# Editing a minibinder against a Caulobacter response regulator

The target is a response regulator from an unclassified Caulobacter, possibly just one domain of the protein. Response regulators are the receiving end of bacterial two-component signalling.

Target sequence: MVRPRTVSESTFRILVVEDETLVALLLEELLSTLGCEVVGPVPTLDEGLEHAIGDGFDAALLDVNLGGQRSHPIAELLAARGKPFAYATGYGSYGVRDEDLDRPLLLKPFTRKELAKVVDELKALCAGA

The starting design is a helical minibinder of 63 residues: QKKKKKEEEEEEEKLFKAYAEQFSELIKRFGKKGTDKFIRYAPKRGLSPSAIRLFQKLIEELQ

The two are predicted to dock like this:
């Protein structure tokens, strides 16, 4: 057997880019309870970019700010690659790129139910792409 | 250094408080064995000593 699993029938893989350790922990644990596989989480723009050029994930969840830097370069790369992603933010759409205003948005602080809704939106985007 | 560490602890406590319900639910889902494992590996997951203390206190309150 050369291929133990297929992407479309396997666990949904979400790249998480989040610099706050407690939030990253919560995302990892909650996404796991939702049946997702977490790639990362990674705390920096550079690590986010390194993962975003690969194929190890189906969608991403990006903090708008990473230690005082905007996550825009990661968002640009994901958009160029046609990879679905959502923003996580405490400021509504403030700081989100104009071209990303229609993407799924997770408002902080979030609940498991709100996270599940965003995951469902990401899954739908992957299926429609 | 002392001021910076205090600000980090205050920010962690603020974040912990903002997600207190979610952390409580996770602890409940972990069960006894899962909670012990979580605390044991918490430093490797990047949790600060103060964050670990907050979780330990929450675990005690939930038991």
């Amino acid at each position: 057997m050369v291929r133990p699993r297929t992407v479309s029938e396997s666990t949904f893989r979400i790249l998480v880019v989040e610099d706050e350790t407690l939030v990253a922990l919560l995302l990892e644990e909650l996404l796991s309870t939702l049946g997702c596989e977490v790639v990362g989480p990674v705390p920096t723009l550079d690590e986010g970019l390194e993962h975003a050029i690969g194929d190890g994930f189906d969608a991403a969840l990006l903090d708008v700010n990473l230690g005082g830097q905007r996550s825009h370069p990661i968002a640009e790369l994901l958009a160029a690659r046609g990879k679905p992603f959502a923003y996580a933010t405490g400021y509504g759409s403030y700081g989100v790129r104009d071209e990303d205003l229609d993407r799924p948005l997770l408002l902080k602080p979030f609940t498991r139910k709100e996270l599940a809704k965003v995951v469902d939106e990401l899954k739908a985007l992957c299926a429609g792409a | 250094q002392k001021k910076k560490k205090k600000e980090e602890e205050e920010e962690e406590e603020k974040l912990f408080k903002a997600y207190a319900e979610q952390f409580s639910e996770l602890i409940k889902r972990f069960g006894k064995k899962g909670t012990d494992k979580f605390i044991r590996y918490a430093p490797k997951r990047g949790l600060s000593p103060s964050a670990i203390r907050l979780f330990q206190k929450l675990i005690e309150e939930l038991q």

The site on the target is a helical face carrying Thr21, Leu22, Val23, Leu25, Leu26, Glu28, Glu29, Leu30 and Thr33. Beside it lie Glu20, the loop from Lys108 to Thr111, and Arg112 in another helix. Every structure here is predicted, and every change in binding is a computer's estimate rather than a measurement.

All edits are in the binder. Each variant is built on and compared with the template, meaning the best design so far.

1. Predicted affinity class for Q22E+F30Y+F55I: severely compromised. In the binder's first helix, Gln22 hydrogen-bonds to the backbone of target Phe110. Glu22 still lies against target Leu26 and Thr111 and reaches Leu30, but the bond is gone, perhaps because glutamate lacks the amide's hydrogen donor. In the third helix, Ile55 loses the hold Phe55 had on target Leu22 and Leu25. Tyr30 gains a hydrogen bond to target Glu29, apparently too little to compensate.

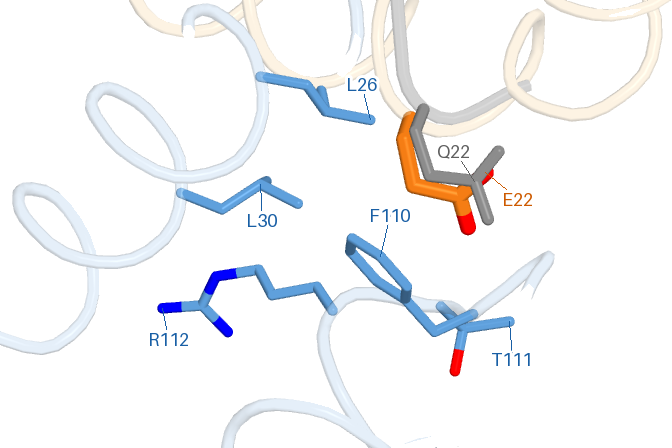
Q22E near target Leu26, Phe110 and Thr111, with the old side chain in gray, the new one in orange and target residues in blue. These views use one predicted model apiece and draw its polar contacts as dashes; some don't hold up in repeat predictions, and the text doesn't count them.

2. With A18L+F38A+L47M applied, binding to the target is predicted to be sharply reduced. The model cannot place this variant reliably, so only the old contacts can guide us. The binder's Phe38, in the second helix, and Leu47, in the following loop, both rest on target Leu25, while its Ala18 grazes target Pro109. Removing the Phe38 ring could leave a hydrophobic gap, though any of the edits may contribute.

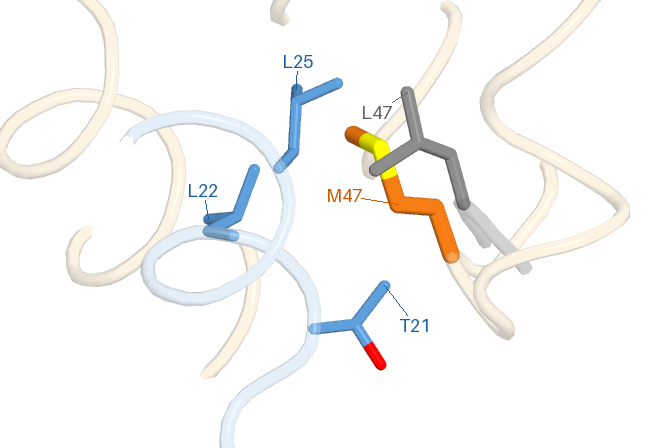
L47M near target Thr21, Leu22 and Leu25, with the variant laid onto the template's pose.

3. The way I read the prediction, Y19S+L26K is a heavy loss for binding. No dependable bound arrangement emerges. In the template, binder Tyr19 spans target Val23, Leu26, Pro109 and Phe110, and binder Leu26 meets target Leu26, Glu29 and Leu30. Serine is too small to fill the ring's place and lysine brings charge to a largely oily patch, so both edits plausibly weaken the middle of the interface.

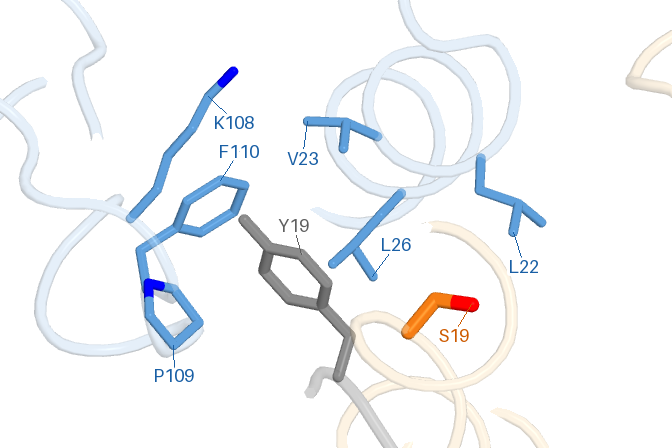
Y19S near target Val23, Leu26, Pro109 and Phe110, superimposed on the template's pose.

4. For the E12R+A18L+R45K variant, predicted affinity relative to the template falls steeply. Its position on the target is uncertain. Binder Arg45, in the second helix, lies across target Leu25 and forms salt bridges with Glu28 and Glu29. Lysine keeps the charge but lacks the broad guanidinium group that may help bridge both acids. The variant also changes Glu12, which touches target Leu22, and enlarges Ala18, so the cause stays open.

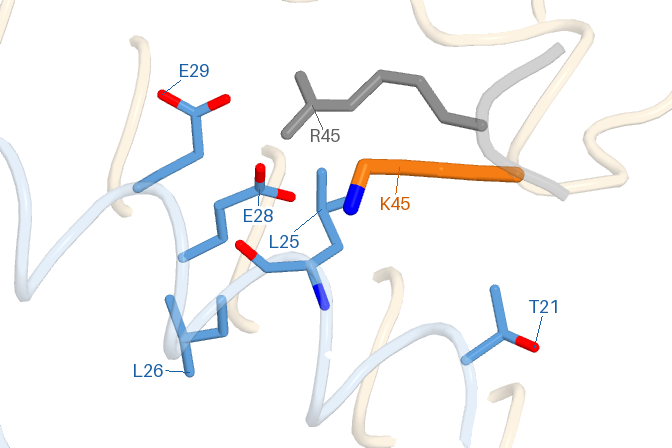
R45K near target Leu25, Glu28 and Glu29, overlaid on the template's pose.

5. Computed affinity class for L15M+Q22V+F55I: badly compromised. There is no trustworthy complex to inspect. Valine cannot make the side-chain hydrogen bond from binder Gln22 to the target's Phe110 backbone, and branching next to the backbone makes it a poorer helix former. The variant also removes the Phe55 ring and alters Leu15, which sits against target Glu20.

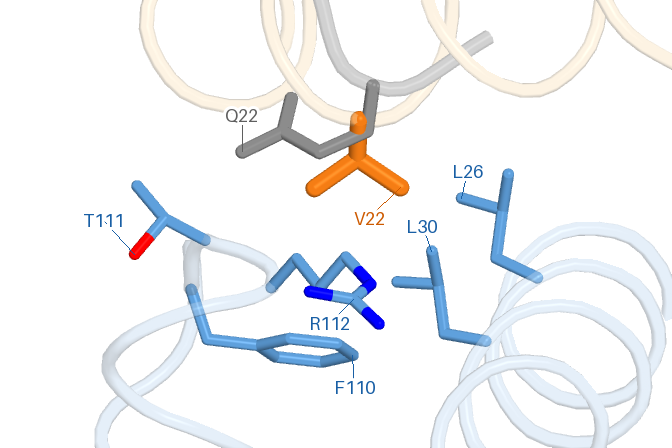
Q22V beside target Leu26, Leu30, Phe110 and Thr111.

6. With Q22F+G46T+F55L applied, binding is expected to be much reduced. The model settles on no convincing placement. Phenylalanine puts a bulky nonpolar ring where binder Gln22 bonded to the target's loop, and Leu55 offers less surface than the ring that covered target Leu22 and Leu25. Binder Gly46 only brushes target Thr21, but its loop may need backbone angles that threonine adopts poorly.

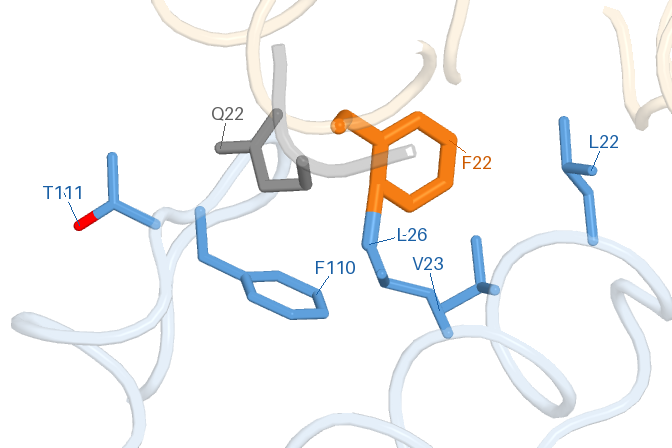
Q22F among target Leu22, Leu26, Phe110 and Thr111.

7. As I see the modelling, L15M+Q22N+L47I is a major loss for binding. The edits look conservative, yet the docking becomes unreliable. Asparagine keeps the amide of binder Gln22 but is a carbon shorter, possibly too short to reach target Phe110. Ile47 and Met15 reshape side chains that met target Leu25 and Glu20, respectively, and their share cannot be separated out.

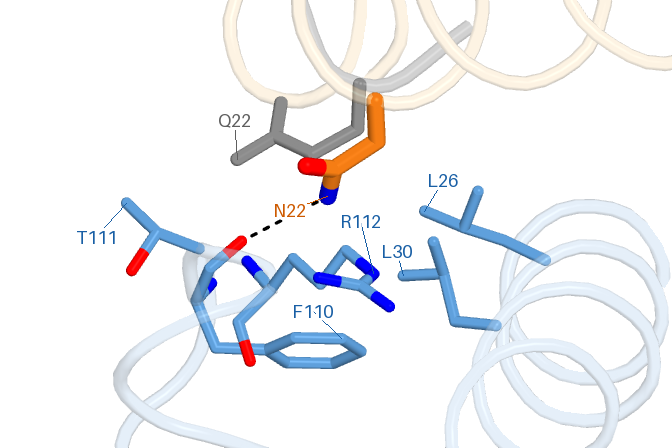
Q22N near target Leu26, Phe110 and Thr111.

8. For Q22G+L26Q+R45E, computed affinity drops far below the template's. No clear binding mode is found, and each edit has a plausible cost. Gly22 gives up the side chain that reached the target's loop and may loosen the binder's helix. Gln26 makes a hydrophobic contact polar. Glu45 puts a negative charge where arginine paired with target Glu28 and Glu29, inviting repulsion.

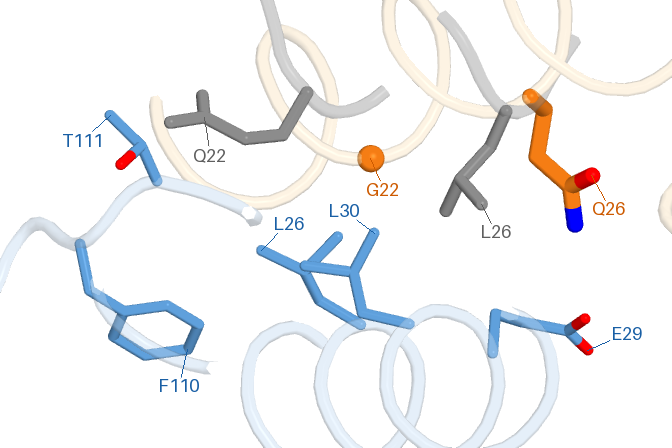
L26Q and Q22G near target Leu26, Glu29, Leu30 and Phe110, laid onto the template's pose.

9. Predicted affinity class for E12T+R29M: essentially unaltered. Binder Arg29, late in the first helix, sits against target Arg112, an awkward meeting of positive charges. Met29 removes that pairing and rests on target Thr33 instead. Meanwhile, Thr12 hardly reaches target Leu22, which Glu12 touched, and binder Leu26 and Phe55 each give up some packing. Gains and losses may cancel, and the starting design remains the template.

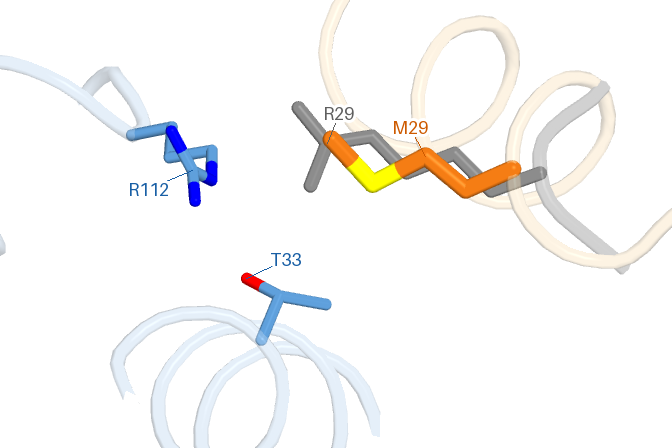
R29M beside target Thr33 and Arg112.

10. With E12Q+Q22R+F23Y applied, modelled binding is greatly reduced. The complex is too uncertain to yield new contacts. Binder Phe23 lies on target Leu22 and Leu26, where a tyrosine hydroxyl might struggle to find a partner. Arg22 brings a long, positive side chain into the neighbourhood of target Arg112. Gln12 looks the mildest change, but it is not tested alone.

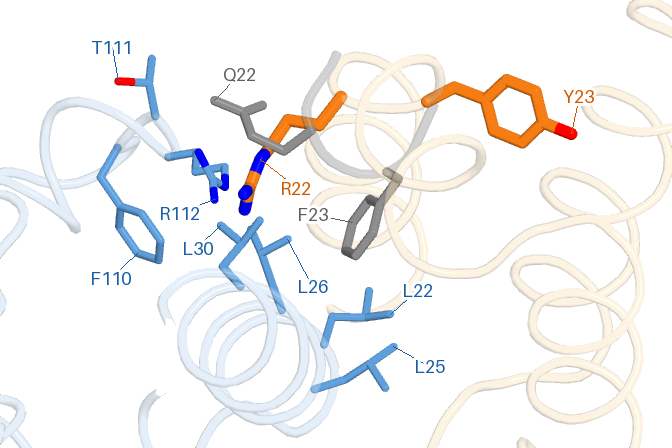
Q22R and F23Y near target Leu22, Leu26, Phe110 and Arg112, superimposed on the template's pose.

11. By my reading of the prediction, L26V+G46N is a large loss for binding. The binder's shorter Val26 still meets target Glu29 and Leu30 but no longer reaches target Leu26. Asn46, like the glycine before it, only skims target Thr21. Thinner hydrophobic packing is a reasonable suspect, but binder Ala18, Gln22 and Arg29 all gain contacts, so the interface alone does not explain so big a drop.

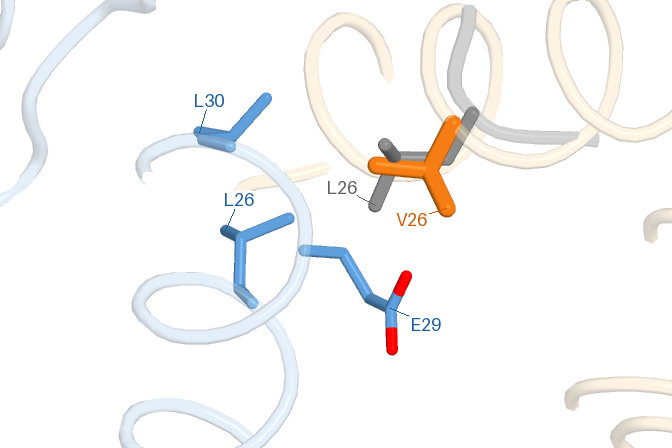
L26V facing target Leu26, Glu29 and Leu30.

12. For the Q1S+E11R variant, predicted affinity relative to the template rises. Binder Glu11, in the first helix, had no lasting contact with the target. Arg11 lies against target Glu20 and forms a salt bridge with it, putting a complementary charge at the rim of the site. Position 1 stays clear of the target as either residue, so E11R is the likelier cause, though it is not isolated. This variant becomes the template.

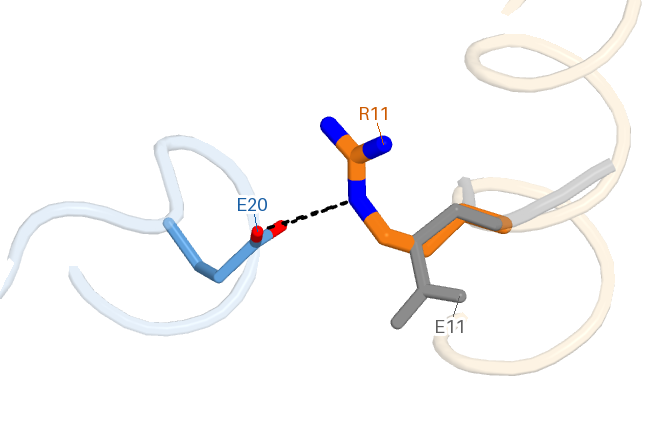
E11R beside target Glu20.

13. Computed affinity class for E21P+R29I+L47M: improved. Binder Ile29 contacts target Thr33 and Arg112 without arginine's like charge. The flexible Met47 keeps target Leu25 and extends to Leu22, while Phe55 lets go of both. Binder Phe16 now meets target Leu22, Gln22 reaches target Leu30, and Glu25 meets target Arg112. Pro21 makes no steady contact, though proline could bend the first helix. The credit belongs to the set, and all three edits join Q1S+E11R in the template.

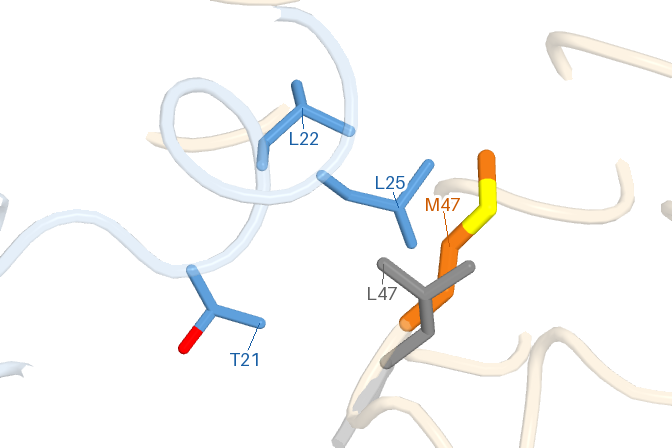
L47M beside target Thr21, Leu22 and Leu25.

14. With L15M+A18K applied, binding is predicted to be reduced. Binder Met15 keeps leucine's contacts with target Glu20 and Val23 and adds Leu22, while Lys18 grazes target Pro109 much as alanine did. These contacts don't account for the decline, a reminder that touching more of the target need not mean fitting it better.

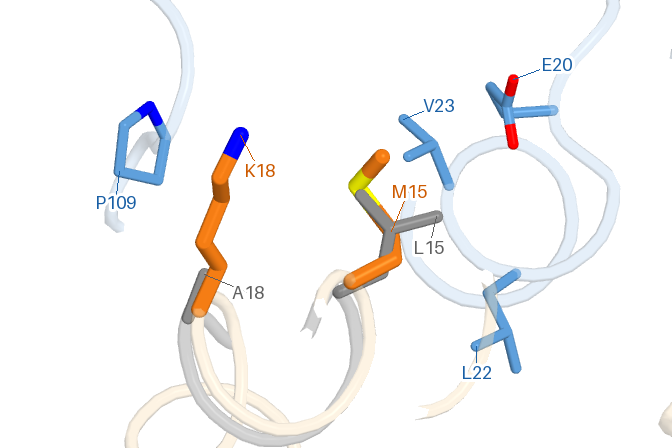
L15M and A18K near target Glu20, Leu22, Val23 and Pro109.

15. The way I interpret the model, L15M+F16V+A18K is a severe loss for binding. It differs from the previous variant only by F16V, and now the binder cannot be placed with confidence. That points to binder Phe16, whose ring rests on target Leu22 in the template. Valine may be too small to cover that leucine or to support the binder's own fold, at least alongside the other two edits.

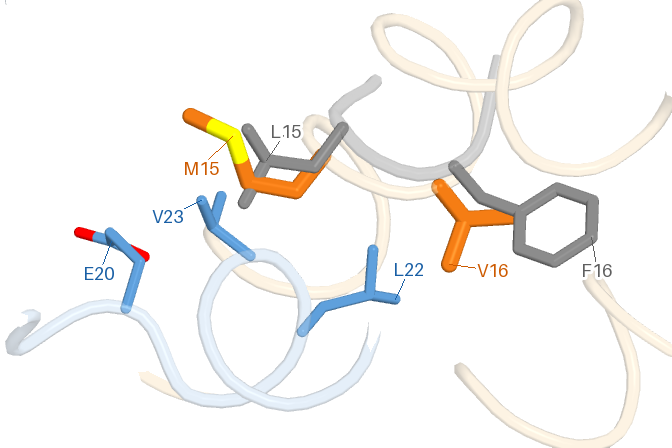
L15M and F16V near target Glu20, Leu22 and Val23.

16. For Y19W+Q22V+F23T, expected affinity falls a long way from the template's. No credible bound structure results. Binder Tyr19, Gln22 and Phe23 all converge on target Leu26. Tryptophan may crowd the space by target Pro109 and Phe110, while valine and threonine shorten the other two side chains and suit a helix less well.

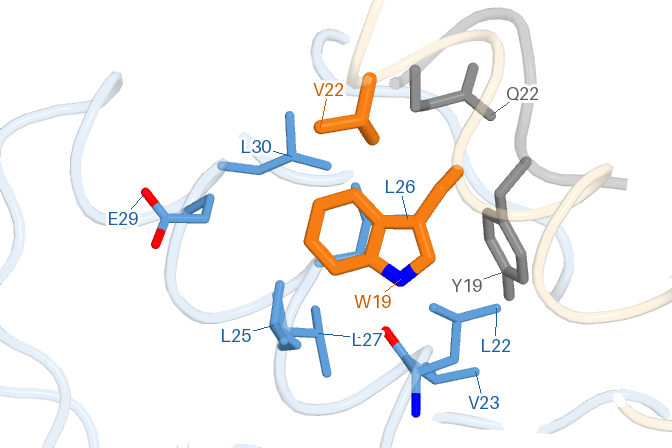
Y19W and Q22V near target Leu22, Val23, Leu26 and Leu30, overlaid on the template's pose.

17. Predicted affinity class for F23L+L26I+I29E: strongly compromised. Binder Leu23 keeps target Leu22 but loses target Leu26, and Ile26 picks up that leucine while dropping Leu30. Glu29 on the binder might seem a natural partner for target Arg112, yet it leaves that residue and scarcely touches Thr33. The salt bridge from binder Glu25 to Arg112 also goes, as do contacts from Gln22 to target Leu30 and from Met47 to target Leu22. The fit appears to loosen across the site.

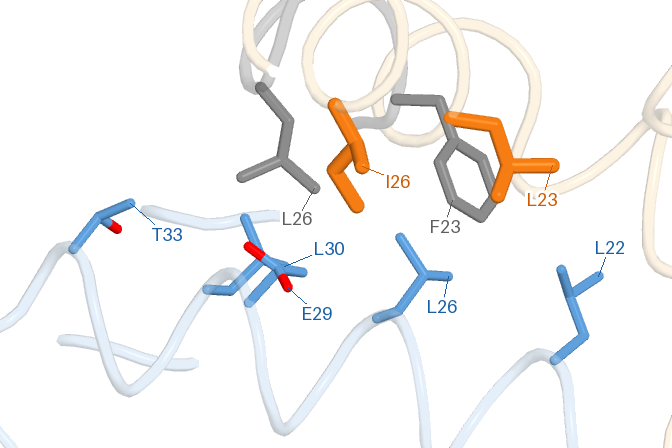
L26I and F23L facing target Leu22, Leu26, Glu29 and Leu30.

The best design overall is variant 13, carrying Q1S+E11R+E21P+R29I+L47M. It is predicted to bind better than the starting design, and its interface is modelled with confidence.

Final sequence: SKKKKKEEEEREEKLFKAYAPQFSELIKIFGKKGTDKFIRYAPKRGMSPSAIRLFQKLIEELQ

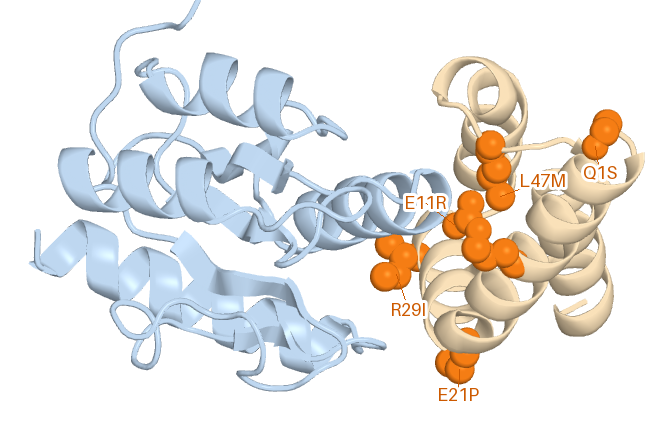
The whole final complex, with the target in pale blue, the binder in pale orange and side chains that differ from the start as orange spheres.

What does this target want from a binder? The predictions favor full-sized hydrophobic side chains over its Leu22, Leu25, Leu26 and Leu30. The binder's first helix supplies Phe16, Phe23 and Leu26, with Tyr19 reaching toward target Pro109 and Phe110 and Leu15 against target Glu20 and Val23. Binder Phe38 and Met47 cover target Leu25, and Phe30 rests on target Glu29. Glutamine is favored at binder position 22, where every replacement comes in a much poorer variant, although its starting hydrogen bond is absent from the final model.

Around the rim, the predictions favor complementary charges: binder Arg11 for target Glu20, Arg45 for target Glu28 and Glu29, and Glu25 for target Arg112, with nonpolar Ile29 alongside. They argue against shrinking the central aromatics, putting shorter, beta-branched or polar residues at binder position 26, and facing the target's glutamates with an acid. Because the edits come in groups, this overall pattern is firmer than the verdict on any single substitution.